The target is the tail assembly chaperone of Actinoplanes rishiriensis, or possibly one domain of it.

Target sequence: MPSFSLDDIRCAAEAKYGSTDIDLGSRIVKLLNPLRLPKTRRLALVAVQEKLNTEGADQEALLSEALTLVAESSPAAKALMSAVGDDLAVLVEIFARYSEGTQAGEASPSAG

Starting nanobody, numbered sequentially along the chain: EVQLQESGGGLVQAGGSLRLSCAASGRARYAKFNGWFRQAPGKEREFVAEIFKLNGRTYYADSVKGRFTISRDNAKNTVYLQMNSLKPEDTAVYYCAARDLLDFEFDYWGQGTQVTVSS

Predicted starting complex, target first:
């Protein structure tokens, strides 16, 4: 009977749900796929999304909150937000790249 | 209830052009990604194009690059697909789709509009 090791399953998940890496020059900040987040942060992201779906939502504040929630750690979130500052254009471009990394249409080389 | 409604499909000769429109209502108006997919008879639905509302960044399938252009009119909550240099292999039902910023799959779908390209 076939069996599957937990390590093999873990490696498959890590490969499939990879991070989006933002190079700040001084360090790399990883933005995690939501399936790699703890449940409390996943629930917080759902709440942010629901707020974004309302009329008159403060999109900049909500995008900043979402970015903080998907970062690999609180220190990484702090470094990223410090580098972005209050530059909404940069914040939007980060989310464009984050969404590409989690999308089925992302280009990848053919591999087995 | 339908939150995305396509229009503009029809019959066109090879080499011709069509412009598809997609009007958004309800919660679909707040989606940050809008896209177009198509499905030919006997084939799986395939990605055609996508636009990120906040910065206008666009993404295209290789098979349509240079021929199709996705665009958005935020004031009208309407997304367009300009299809130029149409080929018979572009014949399909075209679906408008939308997804929220933090979703990984398109959750809002239109009913589709037929595009037929004759030789």
């Amino acid at each position: 009977m076939p069996s599957f090791s937990l390590d093999d399953i873990r490696c498959a998940a890590e490969a499939k749900y990879g991070s989006t890496d933002i190079d700040l020059g001084s360090r790399i900040v990883k933005l995690l796929n939501p399936l790699r987040l703890p449940k409390t942060r996943r629930l917080a992201l759902v709440a942010v999304q629901e707020k974004l779906n309302t009329e008159g939502a403060d999109q900049e504040a909500l995008l900043s909150e979402a970015l903080t929630l998907v970062a690999e750690s609180s220190p990484a979130a702090k470094a990223l937000m410090s580098a972005v500052g209050d530059d909404l254009a940069v914040l939007v471009e980060i989310f464009a790249r984050y969404s590409e990394g989690t999308q089925a249409g992302e280009a990848s080389p053919s591999a087995g | 209830e339908v939150q995305l409604q396509e229009s503009g499909g029809g019959l066109v000769q090879a080499g011709g052009s069509l412009r598809l429109s997609c009007a958004a209502s309800g919660r679909a108006r707040y989606a940050k990604f809008n896209g177009w997919f198509r499905q030919a008879p006997g084939k799986e639905r395939e990605f055609v194009a996508e636009i990120f509302k906040l910065n206008g960044r666009t993404y295209y399938a290789d098979s349509v690059k240079g021929r199709f252009t996705i665009s958005r009119d935020n004031a009208k909550n309407t997304v367009y697909l300009q299809m130029n240099s149409l080929k018979p292999e572009d014949t399909a039902v075209y679906y408008c789709a939308a997804r929220d910023l933090l979703d990984f799959e398109f959750d809002y779908w239109g009913q589709g509009t037929q595009v037929t390209v004759s030789s």

Nothing here is measured in a laboratory; the structures and the effect of every mutation are computational predictions.

The first trial is p.Tyr30Gly + p.Phe104Ile. In CDR1, Tyr30 lies against target Asn53, Thr54 and Glu55, hydrogen-bonding to the last, while Phe104 in CDR3 touches target Pro34 and Thr102. Predicted binding is much weaker, and the starting nanobody remains the working design. The variant cannot be placed reliably on the target. Removing two rings sacrifices contact surface, but either mutation could be responsible.

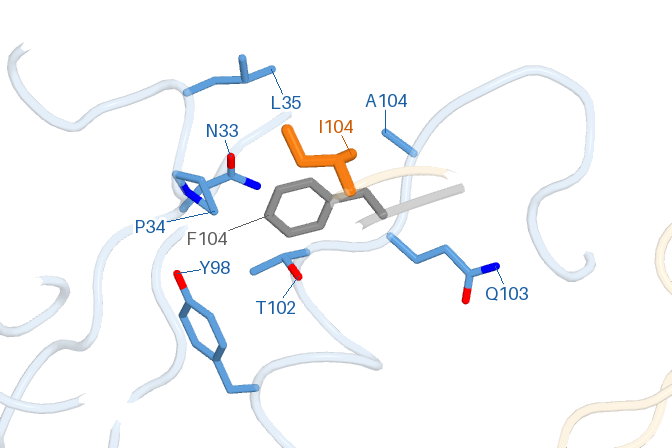
The p.Phe104Ile site near target Pro34 and Thr102, with the old side chain gray, the new one orange and target residues blue. Throughout, dashed lines are the polar contacts of just the one model drawn; the text goes by what most predictions agree on, which may be fewer bonds.

Next, p.Phe52Trp enlarges a CDR2 ring that rests on target Val92, Phe95 and Ala96. The predicted effect is strongly negative, and no dependable binding arrangement emerges. This hydrophobic helical patch may lack room for an indole.

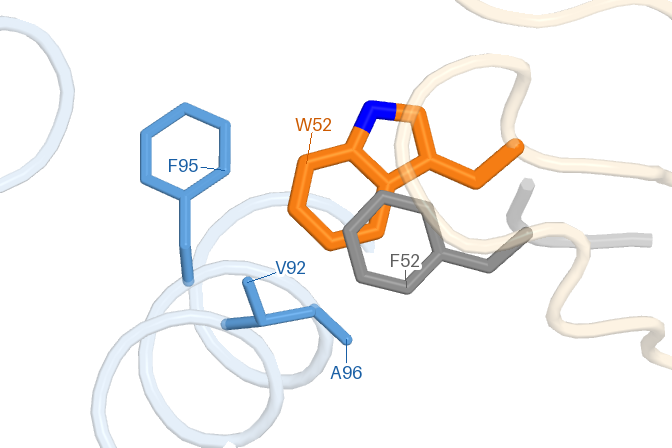
The p.Phe52Trp mutation beside target Val92, Phe95 and Ala96.

Nearby in CDR2, p.Asn55Arg replaces an amide that touches target Val92 and hydrogen-bonds to target Glu93. The variant is a far poorer predicted binder, with an uncertain position on the target. Although arginine complements glutamate in charge, it may be too long for this spot.

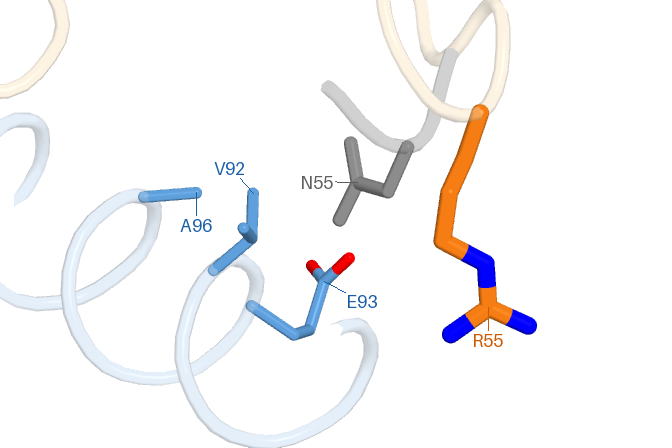
Target Val92, Glu93 and Ala96 around p.Asn55Arg.

In CDR3, p.Asp100Asn + p.Leu101Ile alters two neighbors. Asp100 touches target Gln49; Leu101 makes a backbone hydrogen bond to that glutamine and contacts target Leu63 and Phe95. The pair is predicted to weaken binding greatly. The complex is poorly defined, so the lost charge and the shifted branch point cannot be judged separately.

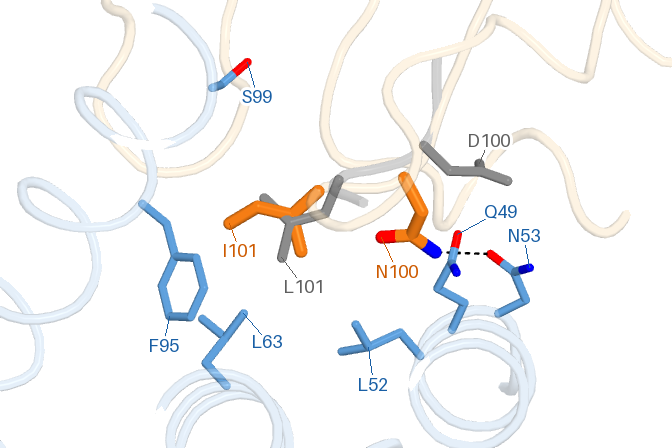
The p.Asp100Asn + p.Leu101Ile pair with target Gln49, Leu63 and Phe95.

The trial of p.Phe52Leu + p.Leu102Tyr changes the ring on the target's Val92 patch and a CDR3 leucine that touches target Ala66 and hydrogen-bonds through its backbone to target Gln49. Predicted binding is far weaker, with no trustworthy placement. Leucine may underfill the patch, or tyrosine may push a hydroxyl into nonpolar surroundings.

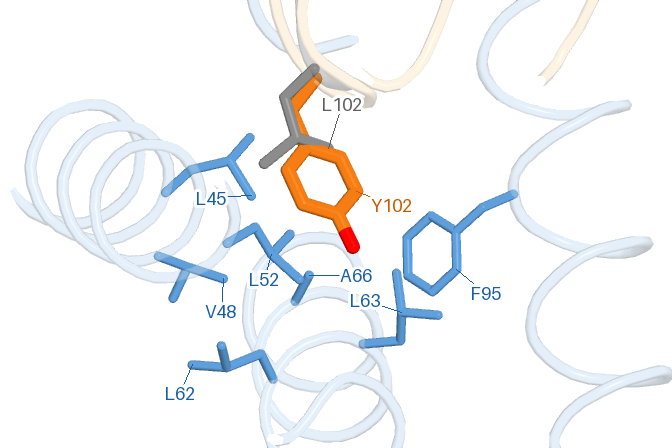
The p.Leu102Tyr site near target Leu45, Ala66 and Phe95.

With p.Lys32Val + p.Phe104Gly, the binder loses a CDR1 lysine that only grazes target Leu52 and Gln59, plus the ring beside target Pro34 and Thr102. It is predicted to bind much more weakly. No clear complex forms, leaving lost contacts and a more flexible CDR3 as possible causes.

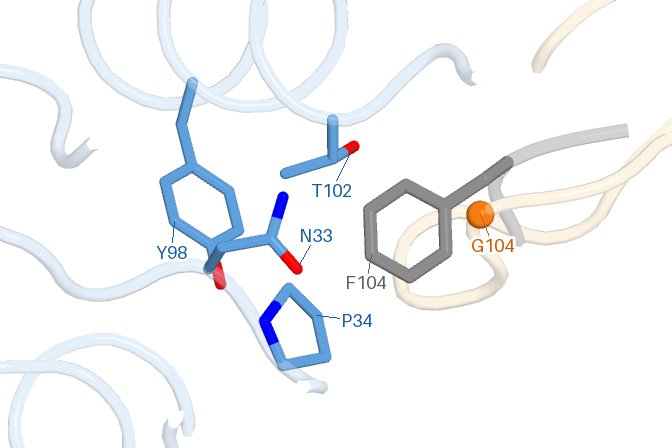
The p.Phe104Gly site beside target Pro34 and Thr102.

In p.Glu50Asp + p.Leu101His, the first mutation shortens a CDR2 acid that hydrogen-bonds to target Gln103, and the second replaces the leucine against target Leu63 and Phe95. The predicted effect is large and negative, and the binding geometry is unresolved. Aspartate may fall short of its partner, and polar histidine may suit those hydrophobic neighbors badly.

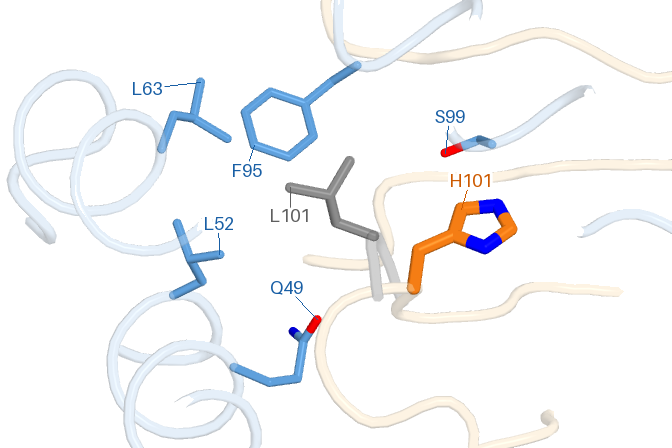
The p.Leu101His mutation laid onto the working design's pose, near target Leu63 and Phe95.

The mutation p.Leu54Gly removes a CDR2 side chain that leans on target Val92. This variant is a poorer predicted binder and has no reliable orientation on the target. Glycine probably gives up hydrophobic contact and may loosen the loop. The working design is still the starting sequence.

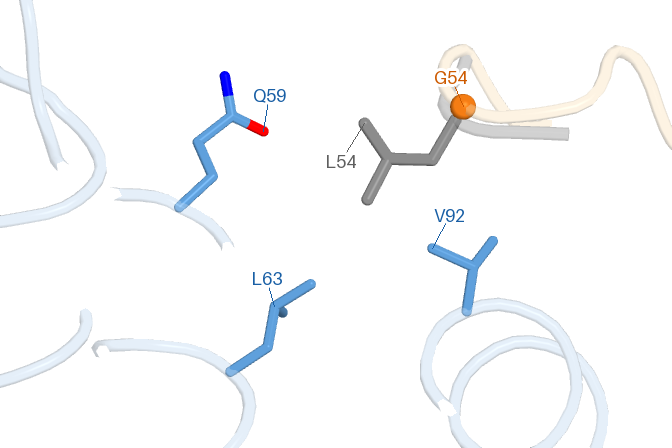
The p.Leu54Gly mutation laid onto the working design's pose, near target Leu63 and Val92.

Then p.Leu102Phe revisits the CDR3 leucine beside target Ala66 and Gln49. It is predicted to strengthen binding, and the variant becomes the working design. Phe102 keeps its backbone hydrogen bond and reaches target Leu45, Gln49, Leu52, Ala66, Phe95 and Tyr98, apparently filling a largely hydrophobic pocket between helices. Binder Lys32 gains a hydrogen bond to the backbone of target Leu52, binder Asp103 gains one to target Gln49, and the backbone bond of binder Leu101 moves from target Gln49 to Ser99. Since a ring fits here, the earlier tyrosine variant probably suffers from its hydroxyl or from the accompanying p.Phe52Leu.

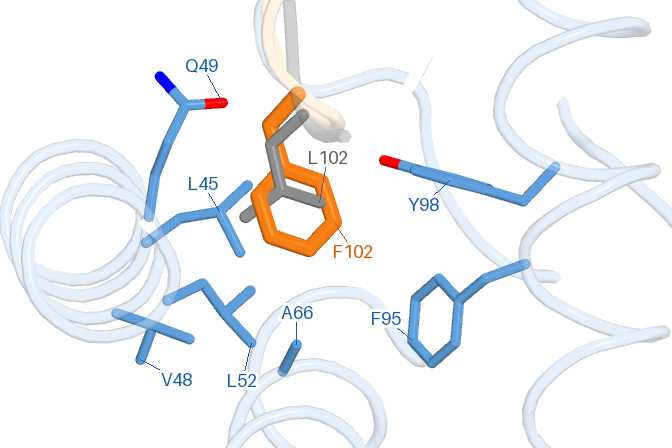
The p.Leu102Phe mutation among target Leu45, Leu52, Ala66, Phe95 and Tyr98.

On this background, p.Lys32Gln replaces the lysine now bonded to the backbone of target Leu52. Predicted binding is weaker. Gln32 only brushes that leucine, suggesting that lysine's reach and charged tip are needed to engage the carbonyl.

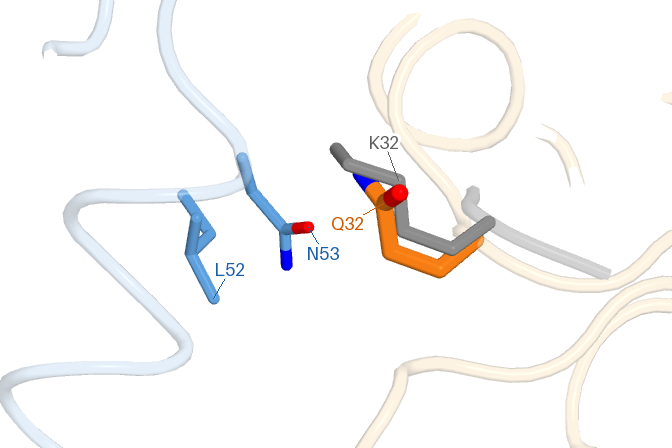
Target Leu52 and Asn53 beside p.Lys32Gln.

The trial of p.Lys32Gln + p.Glu105Gly combines that mutation with removal of a CDR3 glutamate that has no lasting target contact. The variant is a much poorer predicted binder. Gln32 again makes only glancing contact, Gly105 has no steady partner, and binder Leu101 loses its backbone bond to target Ser99. The drop exceeds that of p.Lys32Gln alone, so Glu105 may help hold CDR3 in shape.

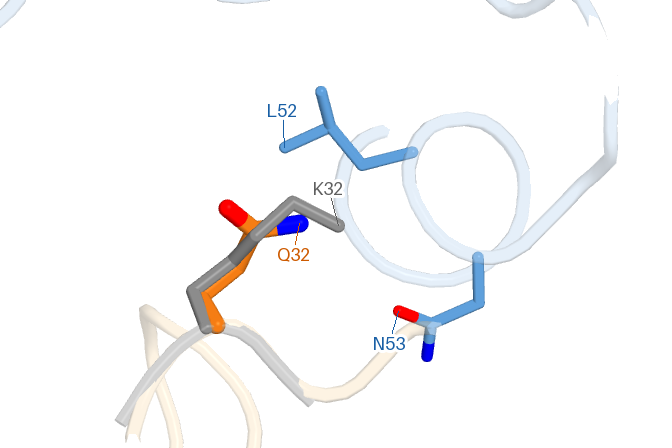
The p.Lys32Gln site of the double mutant, with target Leu52 and Asn53.

Two prolines enter with p.Arg57Pro + p.Glu105Pro. Arg57 in CDR2 forms a salt bridge with target Glu100 and lies near the like-charged target Arg97; Glu105 has no steady partner. The predicted effect is strongly negative, and the variant finds no convincing position. Proline cannot keep the salt bridge and could distort the backbone at either site.

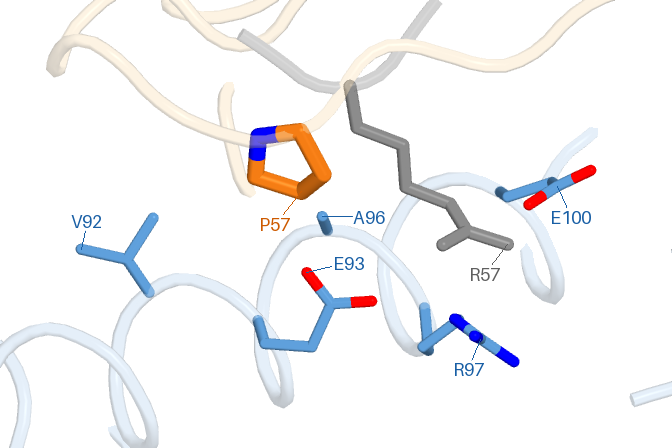
The p.Arg57Pro site with target Glu93, Arg97 and Glu100.

The pair p.Phe33Leu + p.Asp100Tyr changes a CDR1 ring resting on target Ser99 and the CDR3 aspartate that touches target Gln49 and now hydrogen-bonds to target Asn53. The variant is predicted to bind more tightly, and both mutations join the working design. Leu33 still meets the serine, while Tyr100 lies against both amides. Binder Phe52 gains contact with target Phe95, and binder Arg57 with target Ala96 and Arg97. Binder Tyr59 loses contact with target Glu100, and the bond from binder Leu101 to target Ser99 disappears. Broader packing may outweigh the lost hydrogen bonds, though neither mutation can be credited alone.

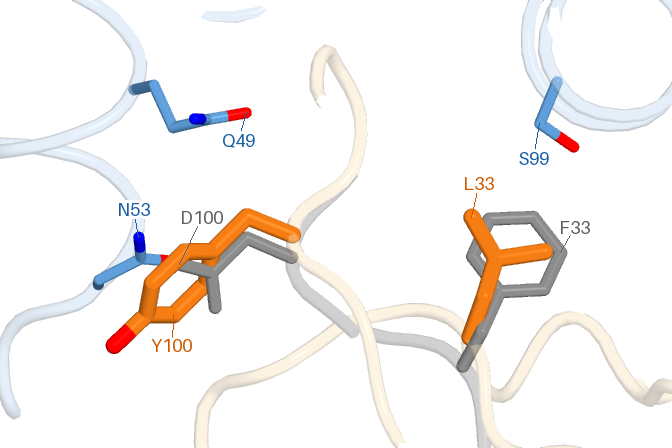
The p.Phe33Leu + p.Asp100Tyr pair with target Gln49, Asn53 and Ser99.

Next, p.Phe104Asn replaces the CDR3 ring, which at this stage touches target Leu35. The result is a better predicted binder and the new working design. Asn104 contacts target Tyr17 and hydrogen-bonds to target Asn33, while binder Arg57 gains a salt bridge to target Glu93. An amide seems to suit these polar loop residues, offering a side-chain hydrogen bond that phenylalanine, isoleucine and glycine cannot.

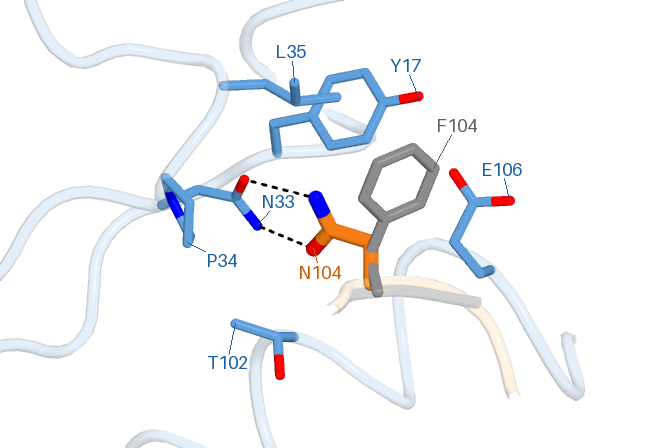
The p.Phe104Asn mutation near target Tyr17, Asn33 and Leu35.

The mutation p.Arg99Asn shortens a CDR3 residue that hydrogen-bonds to target Thr102 and the backbone of target Ser99, and lies against target Gln103. It is predicted to weaken binding sharply. Asn99 scarcely reaches the glutamine and makes neither bond. Binder Lys32 also loses its hydrogen bond, and nearby packing rearranges. Arginine's length and multiple donors probably anchor the loop to this helix.

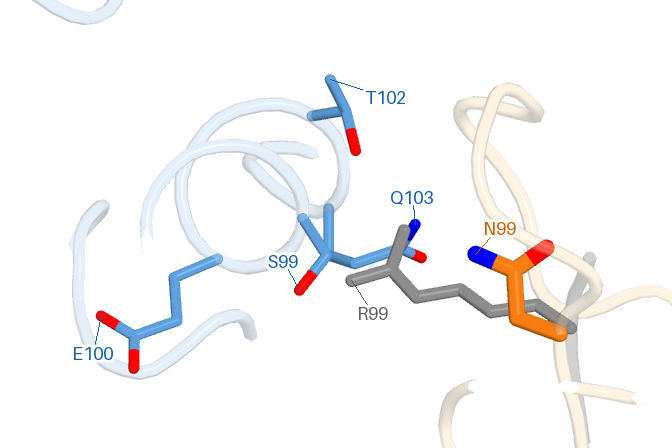
Target Ser99, Thr102 and Gln103 around p.Arg99Asn.

Returning to CDR1, p.Tyr30His swaps the ring that covers target Asn53, Thr54 and Glu55 and hydrogen-bonds to the glutamate. Predicted binding is essentially unchanged, and the working design keeps tyrosine. His30 retains contact with target Asn53 and Glu55 but not the hydrogen bond. A new salt bridge from binder Arg29 to target Glu55 may compensate.

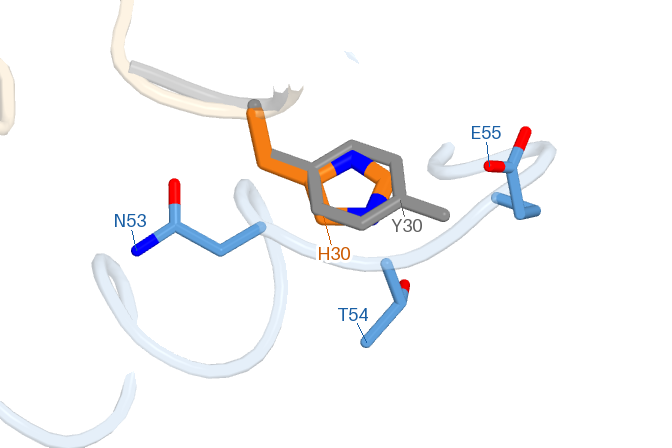
The p.Tyr30His mutation beside target Asn53, Thr54 and Glu55.

The best design overall carries p.Phe33Leu + p.Asp100Tyr + p.Leu102Phe + p.Phe104Asn. It is a far better predicted binder than the starting nanobody, and its interface is modelled with confidence.

Final sequence: EVQLQESGGGLVQAGGSLRLSCAASGRARYAKLNGWFRQAPGKEREFVAEIFKLNGRTYYADSVKGRFTISRDNAKNTVYLQMNSLKPEDTAVYYCAARYLFDNEFDYWGQGTQVTVSS

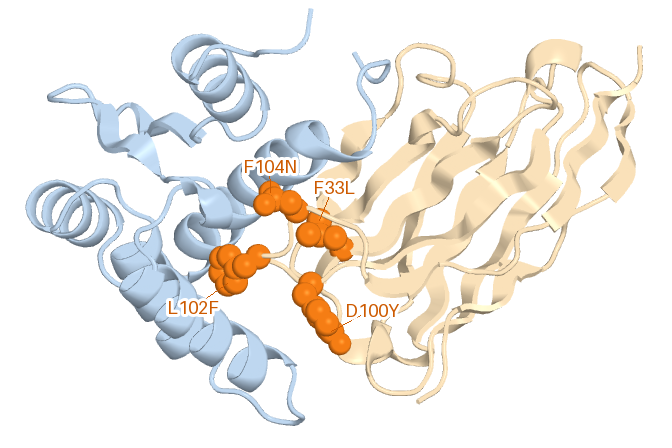
The whole final complex, with the target pale blue, the binder pale orange and side chains that differ from the start as orange spheres.

For this target, the predictions favor a hydrophobic core bordered by well-placed polar groups. Binder position 102 suits phenylalanine, which fills the pocket lined by target Leu45, Ala66, Phe95 and Tyr98. Binder Phe52 and Leu101 also meet target Phe95, and Leu54 is worth keeping. Tyr100, over target Gln49 and Asn53, is favored in combination with Leu33.

Around that core, the binder does best with long basic side chains at 32 and 99, which reach the target's backbone, and with asparagine at 55 and 104, which bond to target Glu93 and Asn33 respectively. Binder Arg57 pairs with target Glu93 and Glu100, and position 30 accepts tyrosine or histidine. The predictions argue against tryptophan at 52, arginine at 55, glycine at 54 and shorter amides at 32 or 99. Glycine at 105 also looks unfavorable, while the prolines and the replacements at 101 are suspect only on the evidence of paired mutations.